A series of nanobody variants against a Lachnospiraceae ASCH domain-containing protein

The target, an ASCH domain-containing protein from Lachnospiraceae, had this sequence: MLSERYTVSLFGIDSKYYTNEYVAYLWEQSANSEYENSGIFVTALIDINRLVCGEIRGCVLGETAHVITSTRNPAEVQSEEEYYTAFINVVSEVRQRIGNPNMTLIIERVEFYFFTQP

The binder, a nanobody, started as: QLQLVETGGGLVKPGGSLRLSCVVSGFTVKNYRMAWVRQAPGKELEWVSDIHAALGLIYYADSVKGRFTISTDNAKNTLYLQMSSLKPEDTAVYYCARVSVFRSDEYDYWGQGTQVTVSS

Predicted structure:
Amino acid sequence: MLSERYTVSLFGIDSKYYTNEYVAYLWEQSANSEYENSGIFVTALIDINRLVCGEIRGCVLGETAHVITSTRNPAEVQSEEEYYTAFINVVSEVRQRIGNPNMTLIIERVEFYFFTQP
Amino acid sequence: QLQLVETGGGLVKPGGSLRLSCVVSGFTVKNYRMAWVRQAPGKELEWVSDIHAALGLIYYADSVKGRFTISTDNAKNTLYLQMSSLKPEDTAVYYCARVSVFRSDEYDYWGQGTQVTVSS
Repeated sequence: MLSERYTVSLFGIDSKYYTNEYVAYLWEQSANSEYENSGIFVTALIDINRLVCGEIRGCVLGETAHVITSTRNPAEVQSEEEYYTAFINVVSEVRQRIGNPNMTLIIERVEFYFFTQP
Repeated sequence: QLQLVETGGGLVKPGGSLRLSCVVSGFTVKNYRMAWVRQAPGKELEWVSDIHAALGLIYYADSVKGRFTISTDNAKNTLYLQMSSLKPEDTAVYYCARVSVFRSDEYDYWGQGTQVTVSS
């Protein structure tokens, strides 16, 4: 099934304070609120990565990236625009709570398959 | 029933100012990348500026940077372009448009345009 993958990178955040678990907590609070409002739960995979972006070229984004990946399950949410809107609401709230770090957003067209347990 | 309606164009002398408005219905402006695009007589479309208000992203073409300011009023679901230090080369029809979420070099909805004329 055709869908979209959303990848957000939040740069230079103190990963000792904003742990994987704490960012997951912040995301779940915002996603729960969005779900109550729209019926759409914006899922997330959350990774903390080492950033190498080149101080030699003047990059000042810091040493870490919090990478958050969300993919629309088209069997659960048929509307790409409604999922997009829900995702923007969640990510903008979470980013604000973390202090509005530098951010990139990548949106990709994907083939989506979900294999359930037999 | 998506609709974008531009207003605020007119005739202005060089060095003057104008504020363009784009009233939007059918979608929430702050959640989308919204652009101003202009077309001078006999010329191709030229991107001017865009904003994604929910994400705090604002960009300008080099030709207008420092003179134009893009903004939104999310309560009125309205996009603005404040133009200052206007030059004759700013003469064009100005359109507001929604940038496609999934094809960032494309626009899915357009207004009808408003004429801006800068002349002595």

Numbering runs sequentially along each chain, not by an antibody scheme. Nothing was measured at the bench: all structures and outcomes were computed.

The site comprised a target helix, from Glu80 to Arg95, and neighbouring strands. In the binder's CDR1, Asn31 lay against target Ile88, and Tyr32 met Glu81 and Tyr84. In CDR2, His52 hydrogen-bonded to target Tyr84, and Leu55 rested on Ile88 and Met103. In CDR3, Arg98 formed a salt bridge with target Glu81, Val101 touched Tyr84, and Phe102 lay among Glu4, Glu80, Ile107 and Arg109. Each step was made from, and compared with, the parent sequence, meaning the best design up to that point.

Predicted affinity following L55M/F102R turned out far lower. The variant could not be placed reliably on the target, so there were no new contacts to inspect. Two hydrophobic contacts had been altered at once, in CDR2 and CDR3, and this step could not divide the blame. The starting design remained the parent sequence.

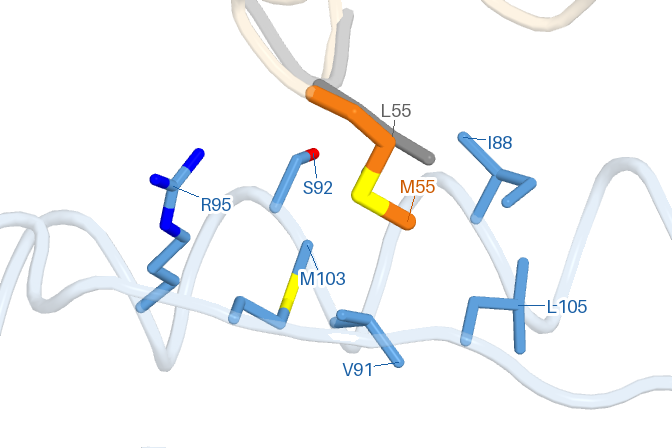
L55M near target Ile88, Arg95 and Met103, with the old side chain in gray, the new one in orange and target residues in blue. Here and below, any dashes link polar atoms that lie close in one sampled model; some don't hold up in repeat predictions, and the text doesn't count them.

The computed outcome of Y32N/A54S was a greatly destabilized complex, again with no dependable pose. Binder Tyr32 had hydrogen-bonded to target Glu81 and leaned on Tyr84, whereas Ala54 in CDR2 only grazed target Ile88 and Ser92. Losing the aromatic ring seemed the likelier cause, though neither substitution was tried alone. Both were dropped.

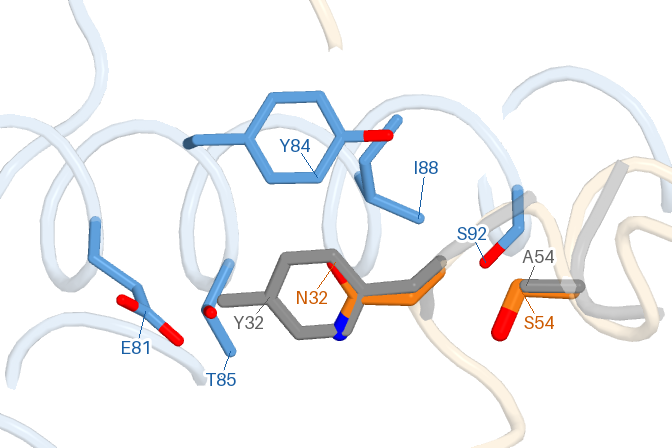
Y32N/A54S with target Glu81, Tyr84, Ile88 and Ser92.

The N31V variant was predicted to bind more strongly. This CDR1 position kept its backbone hydrogen bond to target Tyr84, while its packing spread from Ile88 alone to Tyr84, Thr85 and Ile88. A branched, nonpolar side chain presumably suited this largely hydrophobic helix face better than an amide, which is costly to strip of water. N31V entered the parent sequence.

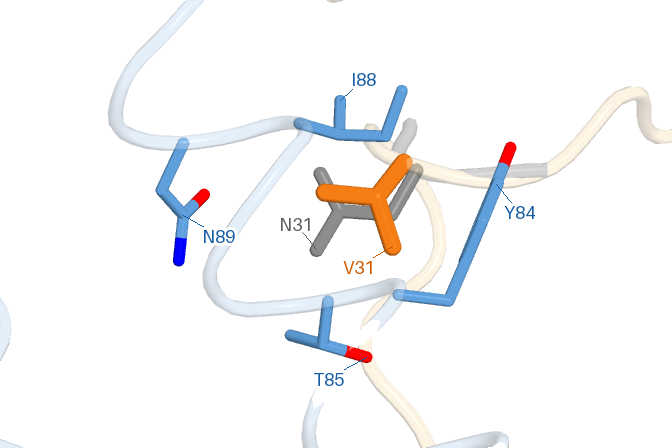
N31V with target Tyr84, Thr85, Ile88 and Asn89.

Given F102R alone, modelled binding dropped sharply. The CDR3 phenylalanine had lain against target Glu4, Ile107 and Arg109. Arginine gained a salt bridge to target Glu80 but kept only the packing on Arg109, bringing two positive charges together. The ion pair apparently could not pay for that repulsion and the lost hydrophobic contact, and Phe102 stayed.

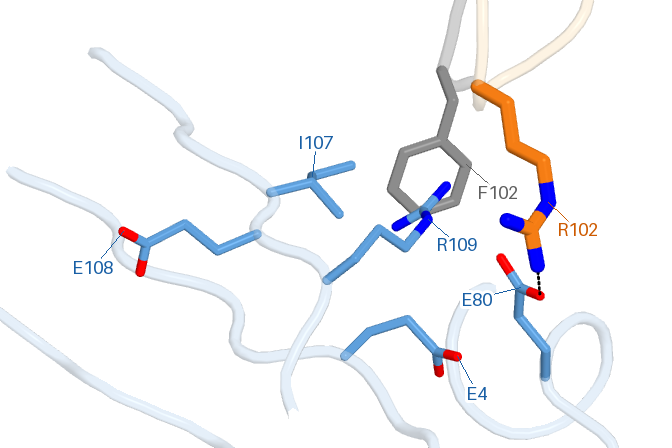
F102R with target Glu4, Glu80, Ile107 and Arg109.

With L55H, computed affinity came out far lower. The CDR2 leucine had packed against target Met103 while its backbone hydrogen-bonded to Arg95. No trustworthy pose emerged for histidine, but a polar ring would plausibly be a poor partner for that greasy patch. Leucine was retained.

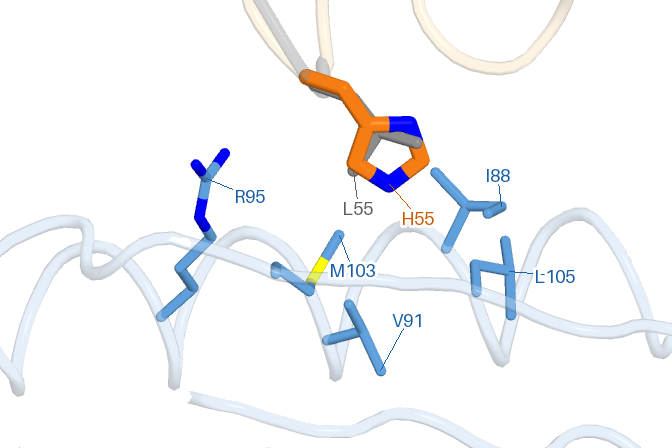
L55H, laid onto the earlier design's pose, with target Ile88, Arg95 and Met103.

The predicted effect of L55S was to destabilize the complex severely, and the binding geometry was again uncertain. Serine could in principle make the same backbone hydrogen bond to target Arg95, so the loss suggested a need for nonpolar bulk against Met103. The parent sequence was unchanged.

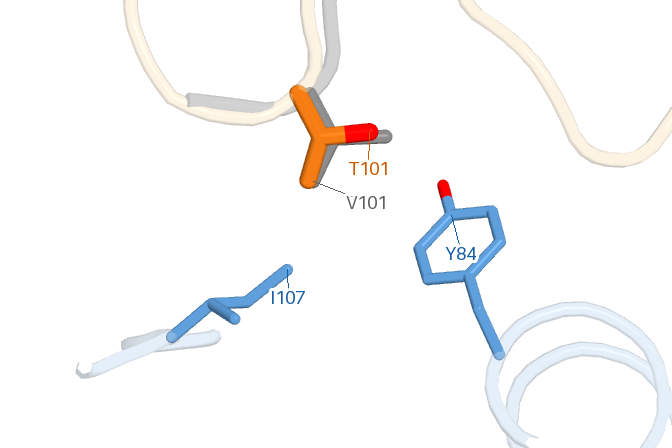
L55S with target Val91, Arg95 and Met103.

The V101T variant was expected to bind less strongly. Valine in CDR3 had rested on target Tyr84, whereas threonine only brushed Tyr84 and Ile107, and the hydrogen bond from binder Tyr32 to target Glu81 also disappeared. The two side chains are nearly the same shape, which pointed to the polar hydroxyl as the problem. Valine was kept.

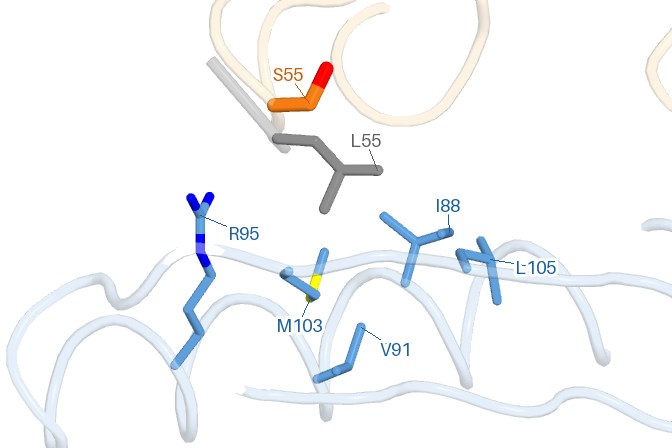
V101T with target Tyr84 and Ile107.

Given V101L/F102H, predicted binding fell. Leucine preserved the contact with target Tyr84. Histidine hydrogen-bonded to target Arg109 and lay against it, but gave up the phenylalanine's contacts with Glu4 and Ile107. That smaller footprint may have been responsible, although a cost from the leucine could not be excluded. Neither substitution was carried forward.

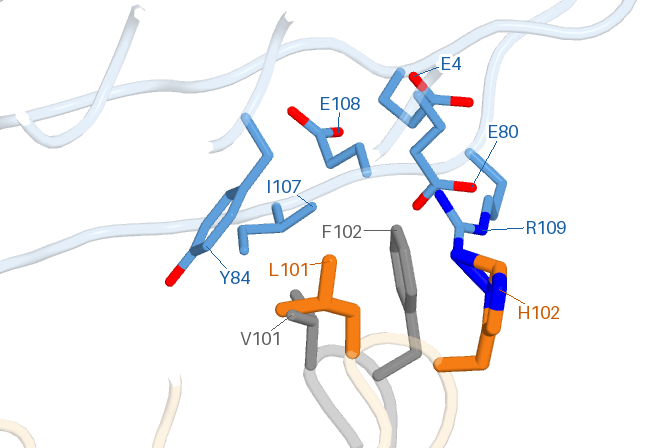
V101L/F102H with target Glu4, Tyr84, Ile107 and Arg109.

Modelled affinity following V31L/L55F turned out about the same. Binder Leu31 traded packing on target Tyr84 for Asn89, and Phe55 spread across target Ile88, Val91, Ser92 and Met103. Both backbone hydrogen bonds survived, and binder Tyr32 added packing on target Glu81 and Thr85. Larger hydrophobic residues thus seemed tolerated, at least as a pair, but the extra contacts brought no net gain and the parent sequence stood.

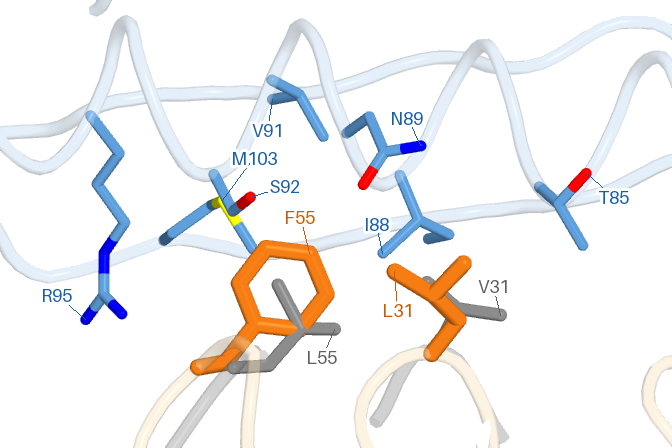
V31L/L55F with target Thr85, Ile88, Asn89, Val91, Ser92 and Met103.

The computed outcome of H52W was a more stable complex. The CDR2 histidine's hydrogen bond to target Tyr84 was lost, but tryptophan reached Leu105 on the target strand, and binder Phe102 picked up a contact with target Glu108. Covering nonpolar surface with the larger ring was probably worth more than the hydrogen bond. H52W joined N31V in the parent sequence.

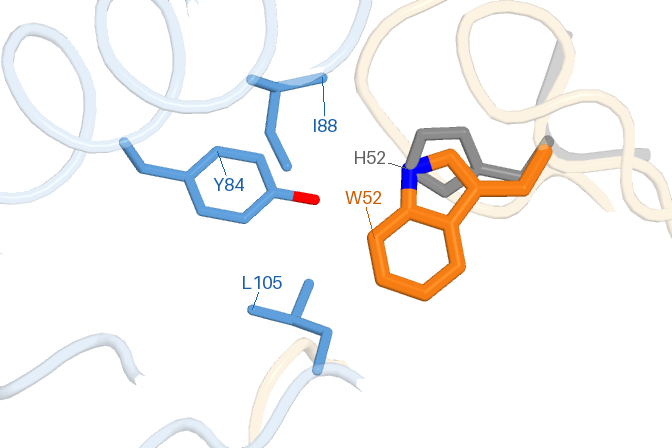
H52W with target Tyr84, Ile88 and Leu105.

The K30D/F102R variant was predicted to bind less strongly. Binder Lys30, in CDR1, had only skimmed target Asn89, and aspartate made no lasting contact. Arg102 again paired with target Glu80 and crowded the like charge of Arg109, abandoning Glu4, Ile107 and Glu108, while binder Trp52 gained packing on target Tyr84. Its earlier showing alone made F102R the probable cause, and the pair was set aside.

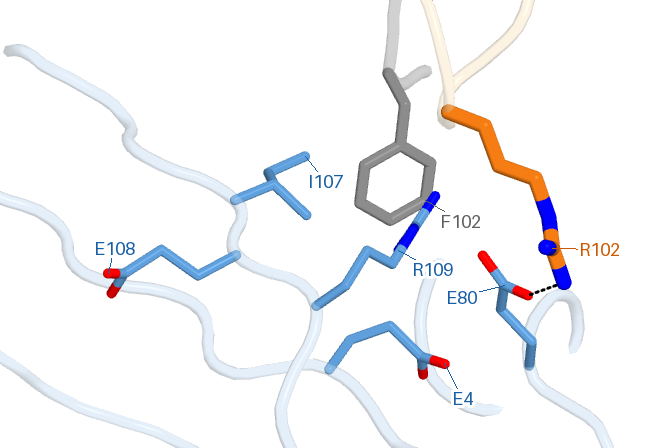
F102R with target Glu80, Ile107, Glu108 and Arg109.

Given F102Y, computed binding stayed roughly level. Tyrosine kept the ring against target Ile107 and Arg109, and exchanged the Glu4 and Glu108 contacts for packing and a hydrogen bond at Glu80. Set beside arginine and histidine, this suggested that what counted was a six-membered aromatic ring reaching Ile107. The parent sequence kept phenylalanine.

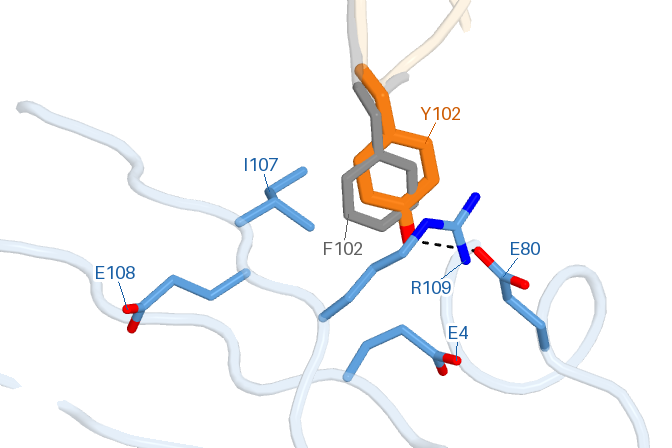
F102Y with target Glu80, Ile107 and Arg109.

Predicted affinity after Y109H was essentially unchanged. The binder's Tyr109, in CDR3, had made only glancing contact with target Glu81, and histidine made none that persisted. There was apparently little to lose at this edge of the interface, and the substitution was not adopted.

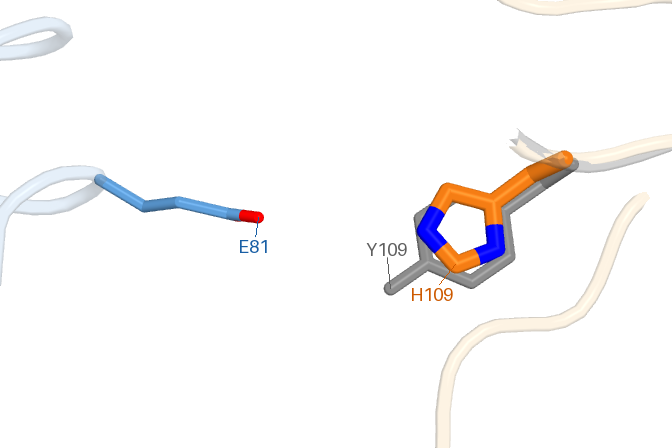
Y109H with target Glu81.

The modelled effect of Y32F/G56L was to stabilize the complex. In CDR1, Phe32 lacked the tyrosine's hydrogen bond to target Glu81 but packed against both Glu81 and Tyr84. In CDR2, Leu56 reached the target loop at Asn100, where glycine had made no regular contact. Binder Trp52 also gained a hydrogen bond and packing with target Tyr84. The credit could not be assigned to either substitution, and both entered the parent sequence.

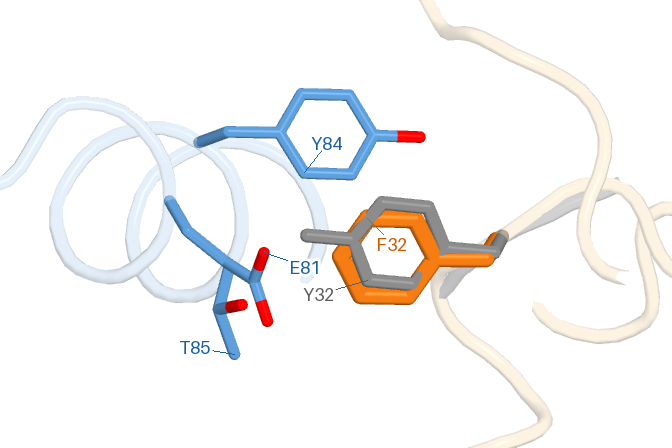
Y32F with target Glu81, Tyr84 and Thr85.

The W52M/L56D variant was expected to bind more weakly. Methionine touched target Ile88 in place of the tryptophan's contacts with Tyr84 and Leu105, including the hydrogen bond, and aspartate scarcely reached target Asn100. Either loss in CDR2 could have accounted for the result, and the parent sequence was retained.

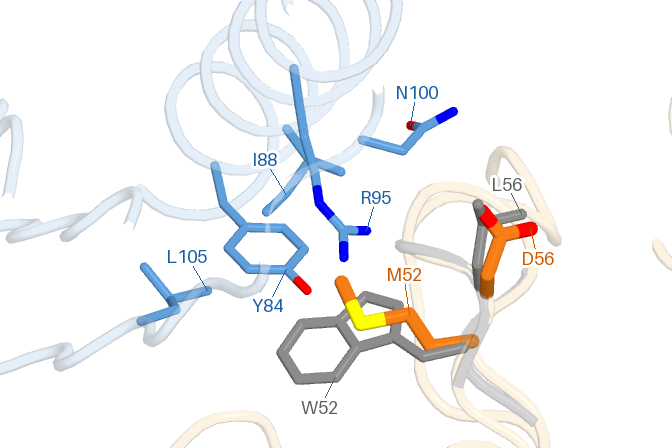
W52M/L56D with target Tyr84, Ile88, Asn100 and Leu105.

With G26M, predicted binding held about steady. Gly26 in CDR1 had been at the fringe of target Glu81, and methionine found no consistent partner. The added side chain presumably lay outside the interface, and it was not kept.

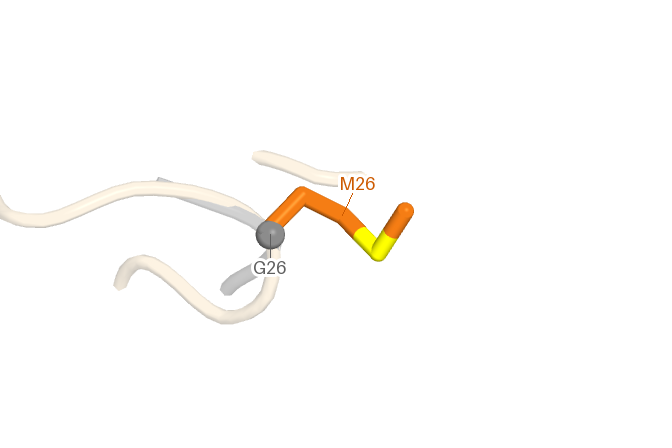
G26M, with no target residue close enough to be drawn.

The best design of the series carried N31V/Y32F/H52W/G56L. It ranked far above the start in predicted binding, with a confidently modelled interface, and its sequence was: QLQLVETGGGLVKPGGSLRLSCVVSGFTVKVFRMAWVRQAPGKELEWVSDIWAALLLIYYADSVKGRFTISTDNAKNTLYLQMSSLKPEDTAVYYCARVSVFRSDEYDYWGQGTQVTVSS

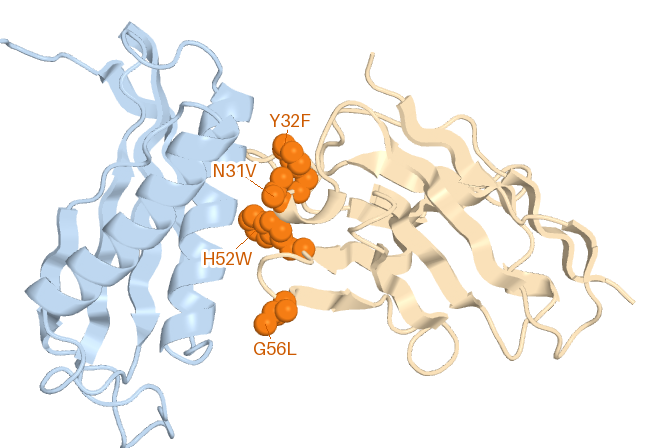
The whole final complex, with the target in pale blue, the binder in pale orange and the side chains of N31V/Y32F/H52W/G56L as orange spheres.

Taken together, the predictions favored a binder that surrounded target Tyr84 and covered the nearby helix and strand with nonpolar side chains. On the binder, that meant a branched aliphatic residue at 31, an aromatic ring at 32 with no need for a hydroxyl, tryptophan at 52 spanning target Tyr84 and Leu105, and valine at 101. Position 55 called for hydrophobic bulk against target Met103, and position 102 for phenylalanine or tyrosine over target Ile107 and Arg109. Leucine at 56 may have helped, though it was never isolated. The best design also retained the salt bridge from binder Arg98 to target Glu81, and the backbone hydrogen bonds from positions 31 and 55 to target Tyr84 and Arg95.

The predictions disfavored polar residues at binder positions 55 and 101, and arginine at 102 despite its salt bridge. Giving up the rings at 32 and 52 also looked costly, although only paired substitutions tested it, while the changes at the peripheral positions 26 and 109 made little difference.